Interviewer: One leucine on this target touches five side chains of the starting binder at once. What surrounds it?

Designer: Mostly a greasy helical surface with charged and polar residues around its rim. The target is the Required for excision 1-B domain-containing protein from Octopus, and the binder is a small helical protein. Everything here is computed, not measured: the structures are models, and the shifts in binding are a model's scores of predicted interfaces.

Interviewer: Here are the two starting sequences.
Target: MRLKIVNTIVSNQFPSSKTFVMAPERCASAKDLLKKFYHLQEERVQSYALFEEGFQGYLKGKPNYNFPLFRQLVHEITETFQNISQDIIVLKKEMAEIHQQNLLADCIDNIQQQEKDKLEVVAQLQLLRQKVQDFPNDENHEEVKEKKVRLQQINNNICSHMEDLKYEAQDLYH
Starting binder: MSSKEGQKELLFLYIELKIKYRIASDPDISKEEAKKIVKEVFKDFRSFAGDDDEKEYNEFEKKILEEV

Modelled complex:
Amino acid sequence: MRLKIVNTIVSNQFPSSKTFVMAPERCASAKDLLKKFYHLQEERVQSYALFEEGFQGYLKGKPNYNFPLFRQLVHEITETFQNISQDIIVLKKEMAEIHQQNLLADCIDNIQQQEKDKLEVVAQLQLLRQKVQDFPNDENHEEVKEKKVRLQQINNNICSHMEDLKYEAQDLYH
Amino acid sequence: MSSKEGQKELLFLYIELKIKYRIASDPDISKEEAKKIVKEVFKDFRSFAGDDDEKEYNEFEKKILEEV
């Protein structure tokens, strides 16, 4: 018979106060939350790069597009974007509600609104880029150019909001 | 798959994912708000549908509305 260690070890009570962090980590600081936000933004940038690389590979399969493979990549990328967005929602709420940093939370929210628009425009641009590859003509090329201008506007807005965030964050260092 | 079928499949994938993304970002969303999002996304992507695909596009919208 196994010892009551099982019980365990156990005892283990498992995870007892000994395994708890006794002091709650209320205390991801505002600086820690900001560092996490920058990390999440970097993951988003890396995810867009992977998305573009995968799309370029998909386009090279013309006229026998490997849609099942690309669909799987899109599902993985979308899950990554959803996870990033959820983590940002949580840290924004903590910034505002725990740390009373409403200006930082507003900057983060402005970035999030632009990032929602960006993902839609990127998807729409991919649809137009496939259309141009399959049916090249001046009208289809112009649609691509117009959507690229919109994407650049969004990217410029994100850069501007990121600079606002950095400026407002300077006050964390008193 | 053919170029025409591939364009339709990619369009429908992005519609479905956009809807899932917007709904997942609001865990307290009501059914009425979710249906509004579905209709908005289908409106936004309609210009990407080919003329021959209009019936399938509308049937896909009805299916998604029933699922939310």
The leucine is the target's L127, and the binder residues on it are L10, L11, Y14, F45 and F48. This starting design is the first incumbent. Take L10 in helix 1: what does the mutation L10->F do?

Designer: Predicted binding is much weaker, so the incumbent stays. L10 sits against the target's F67, F70 and L127. With F10, the model gives no placement reliable enough to read contacts from. Phenylalanine is bulkier than leucine, and the likely reason is that this spot has no room for it.

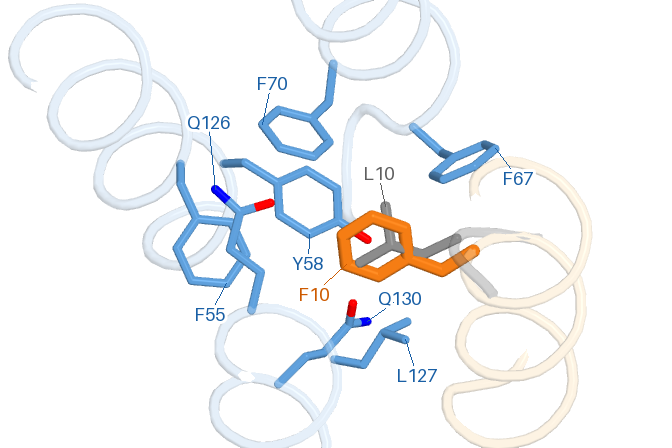
L10->F on the binder, with the old side chain in gray, the new one in orange and target residues including F67, F70 and L127 in blue. In every panel, a dashed line is a polar contact in that particular model; the description keeps to bonds found in a majority of the models.

Interviewer: Over to helix 2, where F48 also meets L127. What about F48->I?

Designer: This candidate is inferior by the score, and the incumbent is kept. F48 lies on the target's Q124, L127 and L128, whereas I48 keeps the first two and loses L128. Isoleucine has no aromatic ring, which may be what this patch misses.

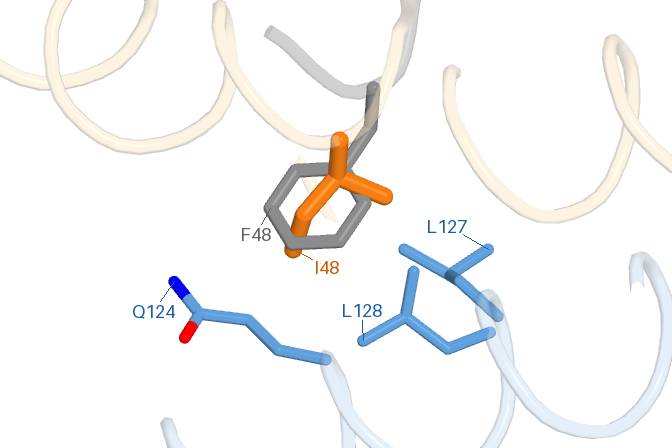
F48->I on the binder, beside the target's Q124, L127 and L128.

Interviewer: Near the start of helix 1, Q7 is a polar residue facing the target's F135 loop. Does Q7->L change anything?

Designer: The predicted effect is close to nil, so the mutation is not carried forward. Q7 touches the target's Q130 and F135 and hydrogen-bonds to D134. L7 gives up that bond and F135, but rests on L127, Q130 and K131. Greasy contact gained may roughly offset polar contact lost.

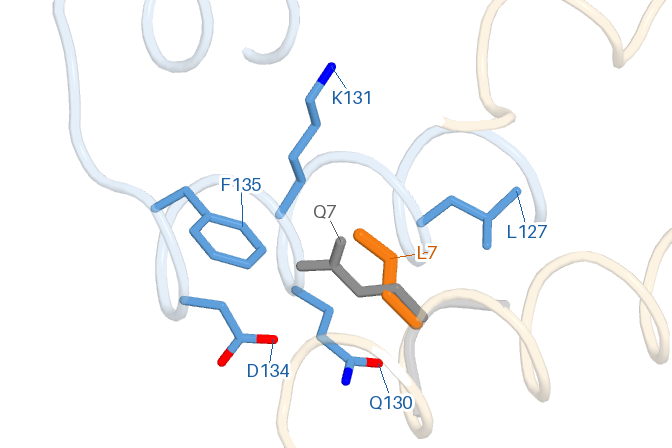
Q7->L on the binder, beside the target's L127, Q130, K131, D134 and F135.

Interviewer: Back to helix 2, this time with F48->L.

Designer: It is predicted to diminish binding, and the incumbent holds. L48 keeps only L127 of the three target residues that F48 touches. Elsewhere, the binder's Q7 loses its hydrogen bond to the target's D134. Leucine is greasy but not aromatic, so the missing ring is again a plausible cause.

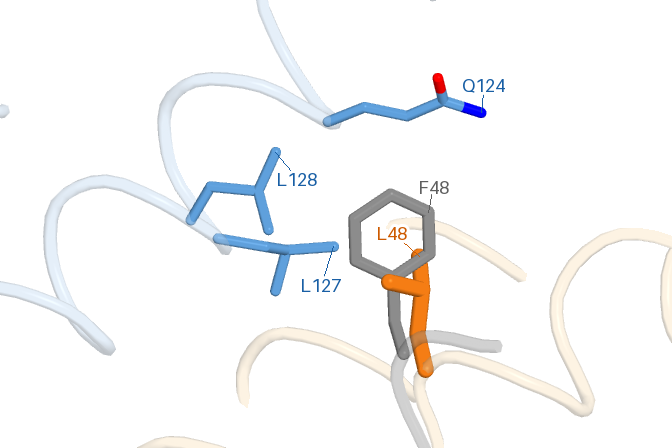
F48->L on the binder, beside the target's Q124, L127 and L128.

Interviewer: K20 is a charged residue further along helix 1. What happens with K20->T?

Designer: By the score, this candidate is level with the incumbent, which remains in place. K20 makes only slight contact with the target's Q82, while T20 touches the target's I9 instead. Little was at stake in the original contact, which probably explains the small effect.

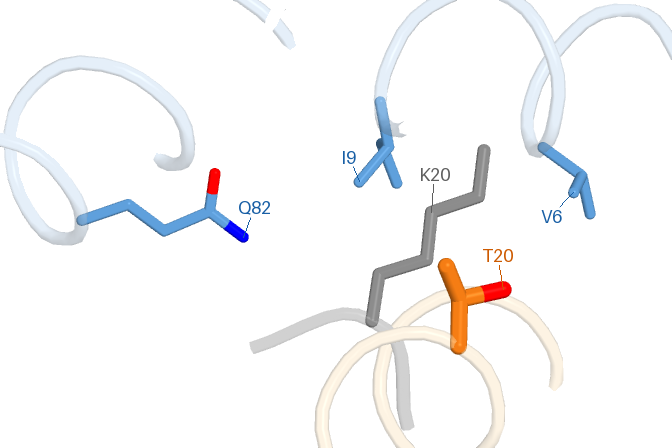
K20->T on the binder, beside the target's V6, I9 and Q82.

Interviewer: L11 is another of the residues on L127. How does L11->S fare?

Designer: Predicted binding is about unchanged, and the incumbent stays. S11 hardly reaches the target's L127, which L11 does touch. Around it, contacts are traded: the binder's Q7 side chain bonds to the backbone of L127 but loses Q130 and D134, L10 swaps F67 for Q130, and L17 gains L119. Those gains may compensate for the smaller side chain.

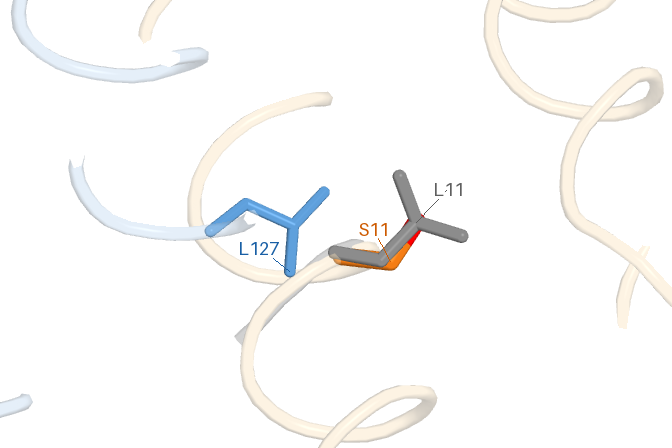
L11->S on the binder, beside the target's L127.

Interviewer: Then a third change at position 48, F48->Y.

Designer: The score barely separates it from the incumbent, so F48 is retained. Y48 touches the same target residues as before: Q124, L127 and L128. Tyrosine keeps the aromatic ring, which would fit the even result.

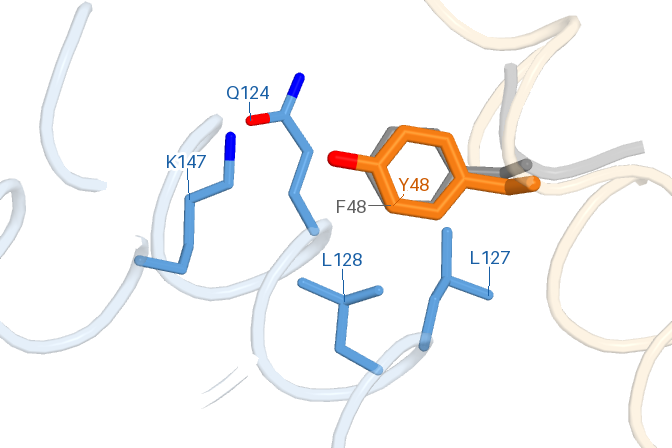
F48->Y on the binder, beside the target's Q124, L127, L128 and K147.

Interviewer: And F48->M, which is long and greasy but not aromatic?

Designer: Predicted binding is weaker, and the mutation is dropped. M48 still touches all three target residues, Q124, L127 and L128, so the contact list alone cannot explain the loss. Together with the other changes here, it suggests that the ring itself matters.

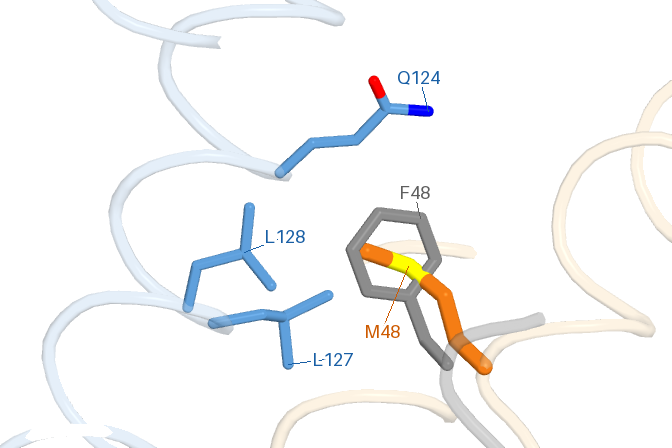
F48->M on the binder, beside the target's Q124, L127 and L128.

Interviewer: D44, at the edge of helix 2, sits near the target's E120, and both are negative. What does D44->K do?

Designer: Almost nothing, according to the prediction; the incumbent stands. K44 does turn a like-charge pairing into a salt bridge with E120, and it lies against that residue too. The contacts don't show why this brings no gain, though a charge pair at an edge may simply add little.

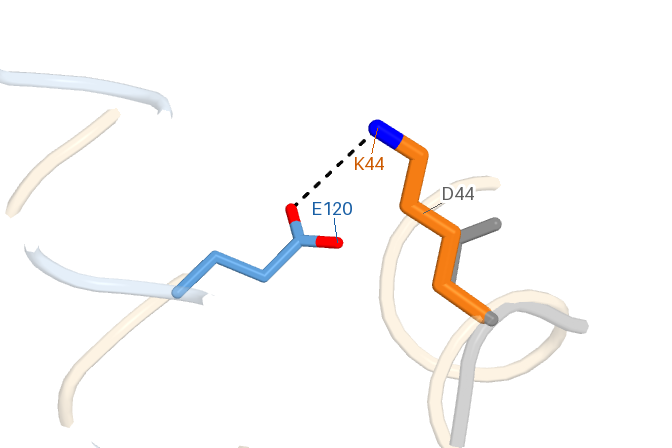
D44->K on the binder, beside the target's E120.

Interviewer: L13 points into the greasy part of the site from the middle of helix 1. What about L13->Q?

Designer: The predicted effect is strongly negative, so L13 remains. L13 covers the target's F67, R71 and V74. Q13 loses F67, though its side chain hydrogen-bonds to the backbone of R71, and the binder's Y14 also loses the target's Q126. A polar side chain is probably a poor match for this greasy surface, and one new bond doesn't make up for it.

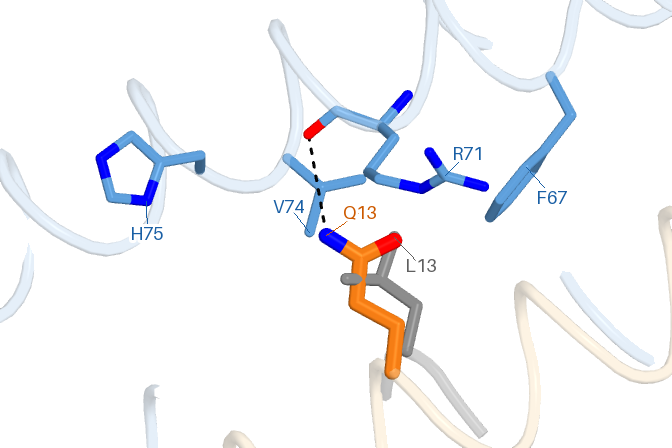
L13->Q on the binder, beside the target's F67, R71, V74 and H75.

Interviewer: Y14 has the widest reach of any residue in helix 1. Can it become a positive charge, Y14->R?

Designer: That candidate is far inferior by the score, and the incumbent is unchanged. Y14 touches the target's F51, V74, A123, Q126 and L127 and hydrogen-bonds to Q126. For R14, the model offers no trustworthy placement. Swapping an aromatic ring for a charge likely costs the fit to the greasy neighbors.

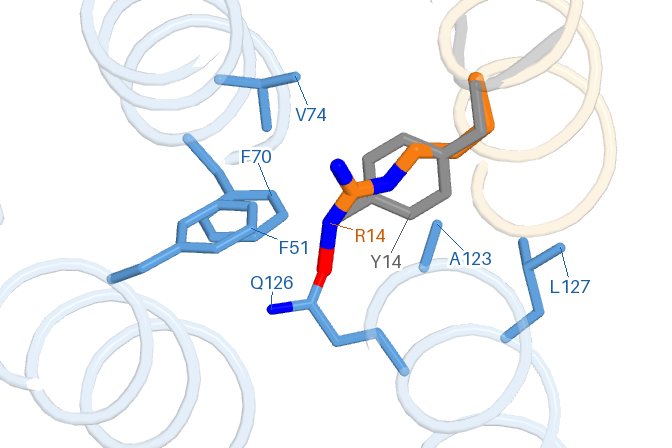
Y14->R on the binder, beside the target's F51, F70, V74, A123, Q126 and L127.

Interviewer: One turn further along helix 1, L17 meets the target's V74 and T78. How about L17->M?

Designer: It is predicted to boost binding by a wide margin, and this candidate becomes the new incumbent. M17 keeps V74 and T78 and adds the target's L119. Nearby, the binder's Y14 gains F70, the backbone of K20 bonds to Q82, and S25 bonds to S85. Methionine is longer than leucine and still greasy, which may be how it reaches L119.

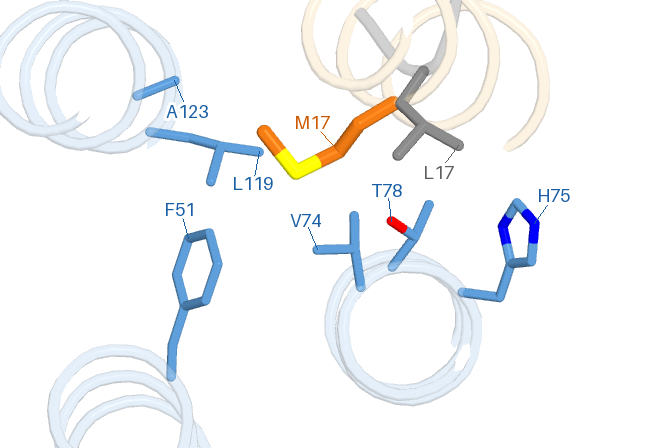
L17->M on the binder, beside target residues including V74, T78 and L119.

Interviewer: So M17 is carried forward. At the start of helix 1, what does S3->N do against this incumbent?

Designer: The score hardly moves, and S3 is kept. Both S3 and N3 lie against the target's D134 and F135. One small polar side chain replaces another, so an even result is unsurprising.

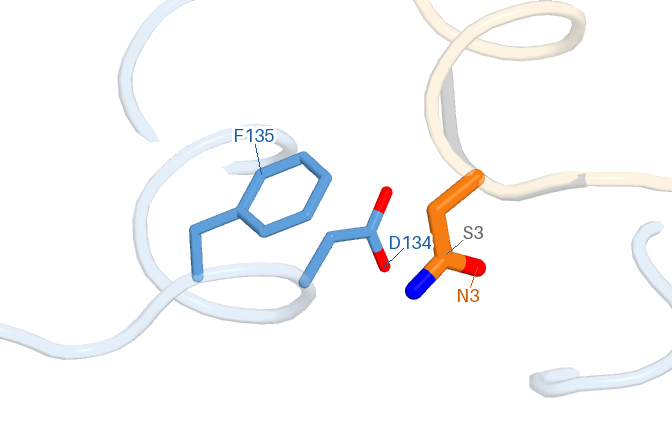
S3->N on the binder, beside the target's D134 and F135.

Interviewer: Position 17 again, now with a polar side chain: M17->N.

Designer: Predicted binding is weaker, so M17 stays. N17 still touches the target's V74 and T78, and hydrogen-bonds to T78, but L119 is lost. The binder's Y14 also loses F51, S25 its bond to S85, and D44 its contact with E120. Asparagine is shorter and polar, which probably suits this greasy spot less well.

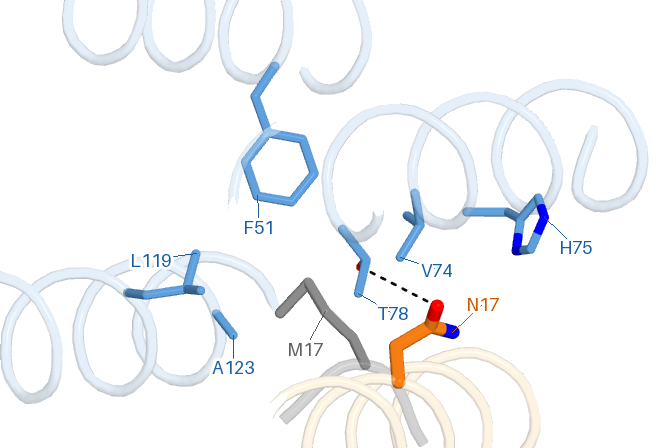
M17->N on the binder, beside target residues including V74, T78 and L119.

Interviewer: In this incumbent, L10 touches the target's F70, L127 and Q130. What does L10->Q do?

Designer: It is predicted to diminish binding, and the incumbent survives. Q10 keeps L127 and hydrogen-bonds to Q130, but loses F70. Greasy cover over an aromatic residue is traded for a polar bond, which is likely a bad exchange here.

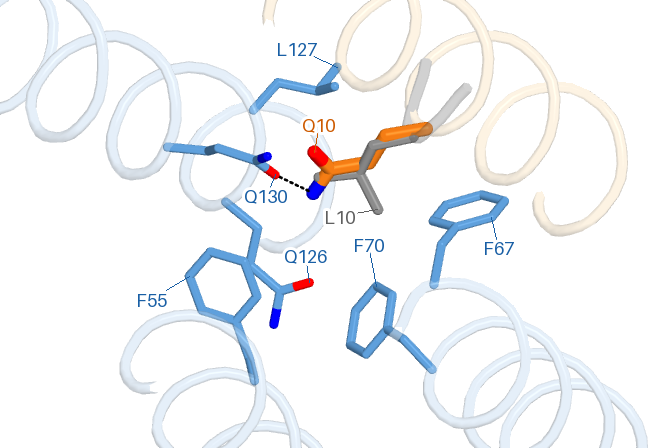
L10->Q on the binder, beside target residues including F70, L127 and Q130.

Interviewer: L10->F was tried before M17 was in place. What about the same mutation now?

Designer: It is again much weaker by prediction, and L10 remains. This time F10 is placed, and it touches more of the target than L10 does, adding F55, Y58 and F67. Meanwhile the binder's S3 bonds to D134 but loses F135, Y14 loses F51, and D44 loses E120. The larger ring may be crowding its way in at its neighbors' expense.

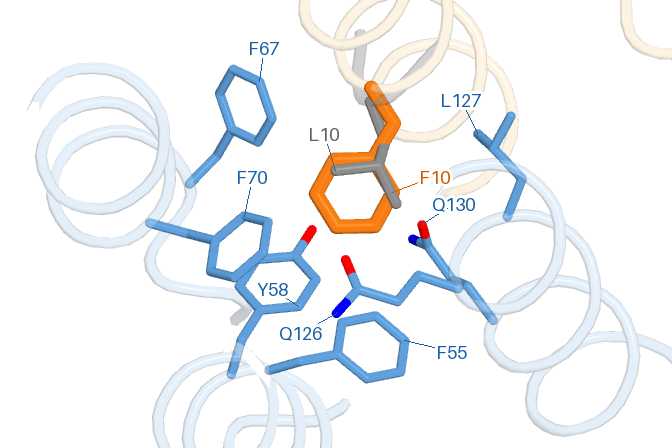
L10->F on the binder, beside target residues including F55, Y58, F67, F70 and L127.

Interviewer: And the same swap next door, L11->F?

Designer: This is far inferior by the score, so L11 is retained. F11 touches only the target's L127, just as L11 does. The losses are elsewhere: the binder's Y14 no longer meets V74, and D44 loses both its contact with E120 and its backbone bond to Q124. The extra bulk possibly disturbs the fit around it.

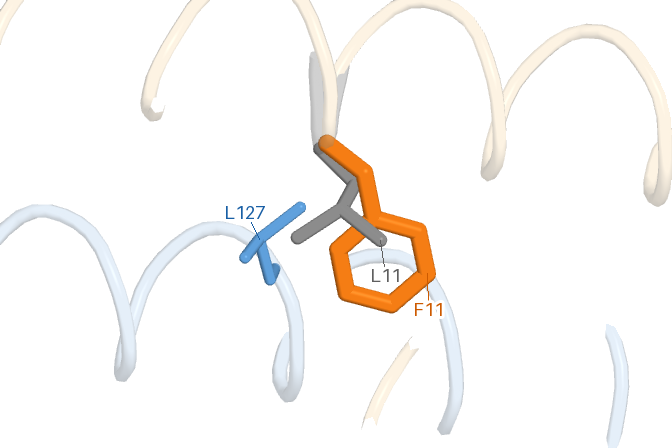
L11->F on the binder, beside the target's L127.

Interviewer: K18, in helix 1, forms a salt bridge with the target's E120. What happens if that charge is removed, with K18->Q?

Designer: Predicted binding is stronger, and this candidate replaces the incumbent. The Q18 side chain hydrogen-bonds to the backbone of the target's K116 and E120, and rests against E120. The binder's Y21 gains a bond to R44, and R22 takes up a salt bridge with E120. So E120's charge is still answered, which may be why losing the lysine does no harm.

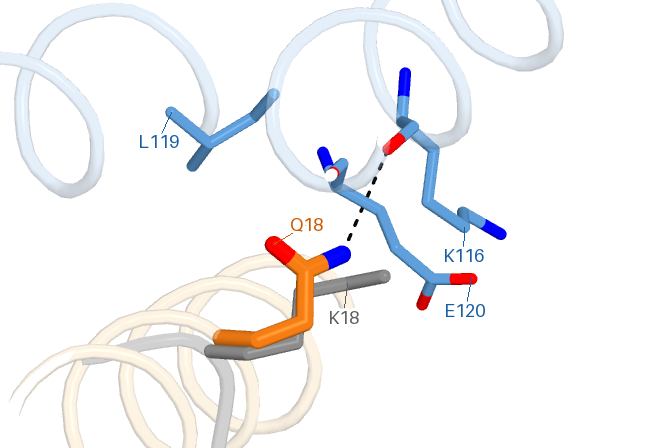
K18->Q on the binder, beside the target's K116, L119 and E120.

Interviewer: Which candidate is the overall best, then?

Designer: This one, which carries L17->M/K18->Q and is predicted to bind far more strongly than the starting design. Whether it binds in reality is unknown.
Final binder: MSSKEGQKELLFLYIEMQIKYRIASDPDISKEEAKKIVKEVFKDFRSFAGDDDEKEYNEFEKKILEEV

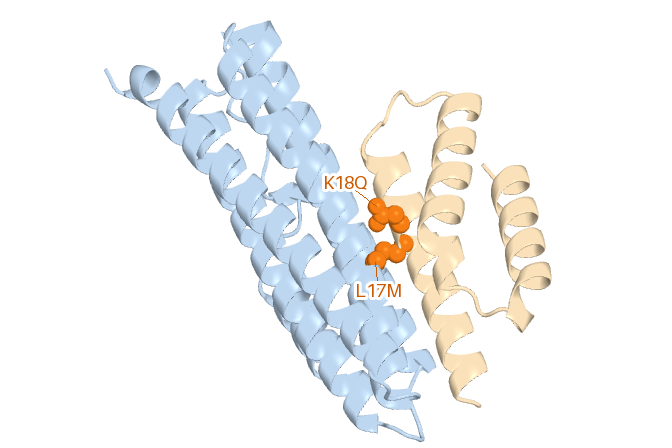
The whole final complex, with the target in pale blue, the binder in pale orange and the side chains that differ from the start shown as orange spheres.

Interviewer: What does this target want from a binder?

Designer: The predictions favor a greasy stripe along helix 1. Position 10 wants leucine: glutamine costs predicted binding, and phenylalanine costs more, both times it is tried. Position 13 favors leucine over glutamine, and position 14 favors tyrosine over arginine, though each rests on a single comparison. Position 17 wants a long, greasy side chain, with methionine ahead of both leucine and asparagine.

In helix 2, position 48 wants an aromatic ring: phenylalanine and tyrosine score alike, while isoleucine, leucine and methionine all fall behind.

At position 18, near the target's E120, glutamine is favored over lysine, at least with M17 present and R22 close by. Position 11 tolerates serine but not phenylalanine. Positions 3, 7, 20 and 44 look forgiving in the changes tried.

What to avoid, then, is extra bulk at positions 10 and 11, and polar or charged side chains where the helix faces the target's F67, F70 and V74. Nor should contacts simply be counted: F10 gains several and M48 keeps all of its own, yet both are predicted to bind less well.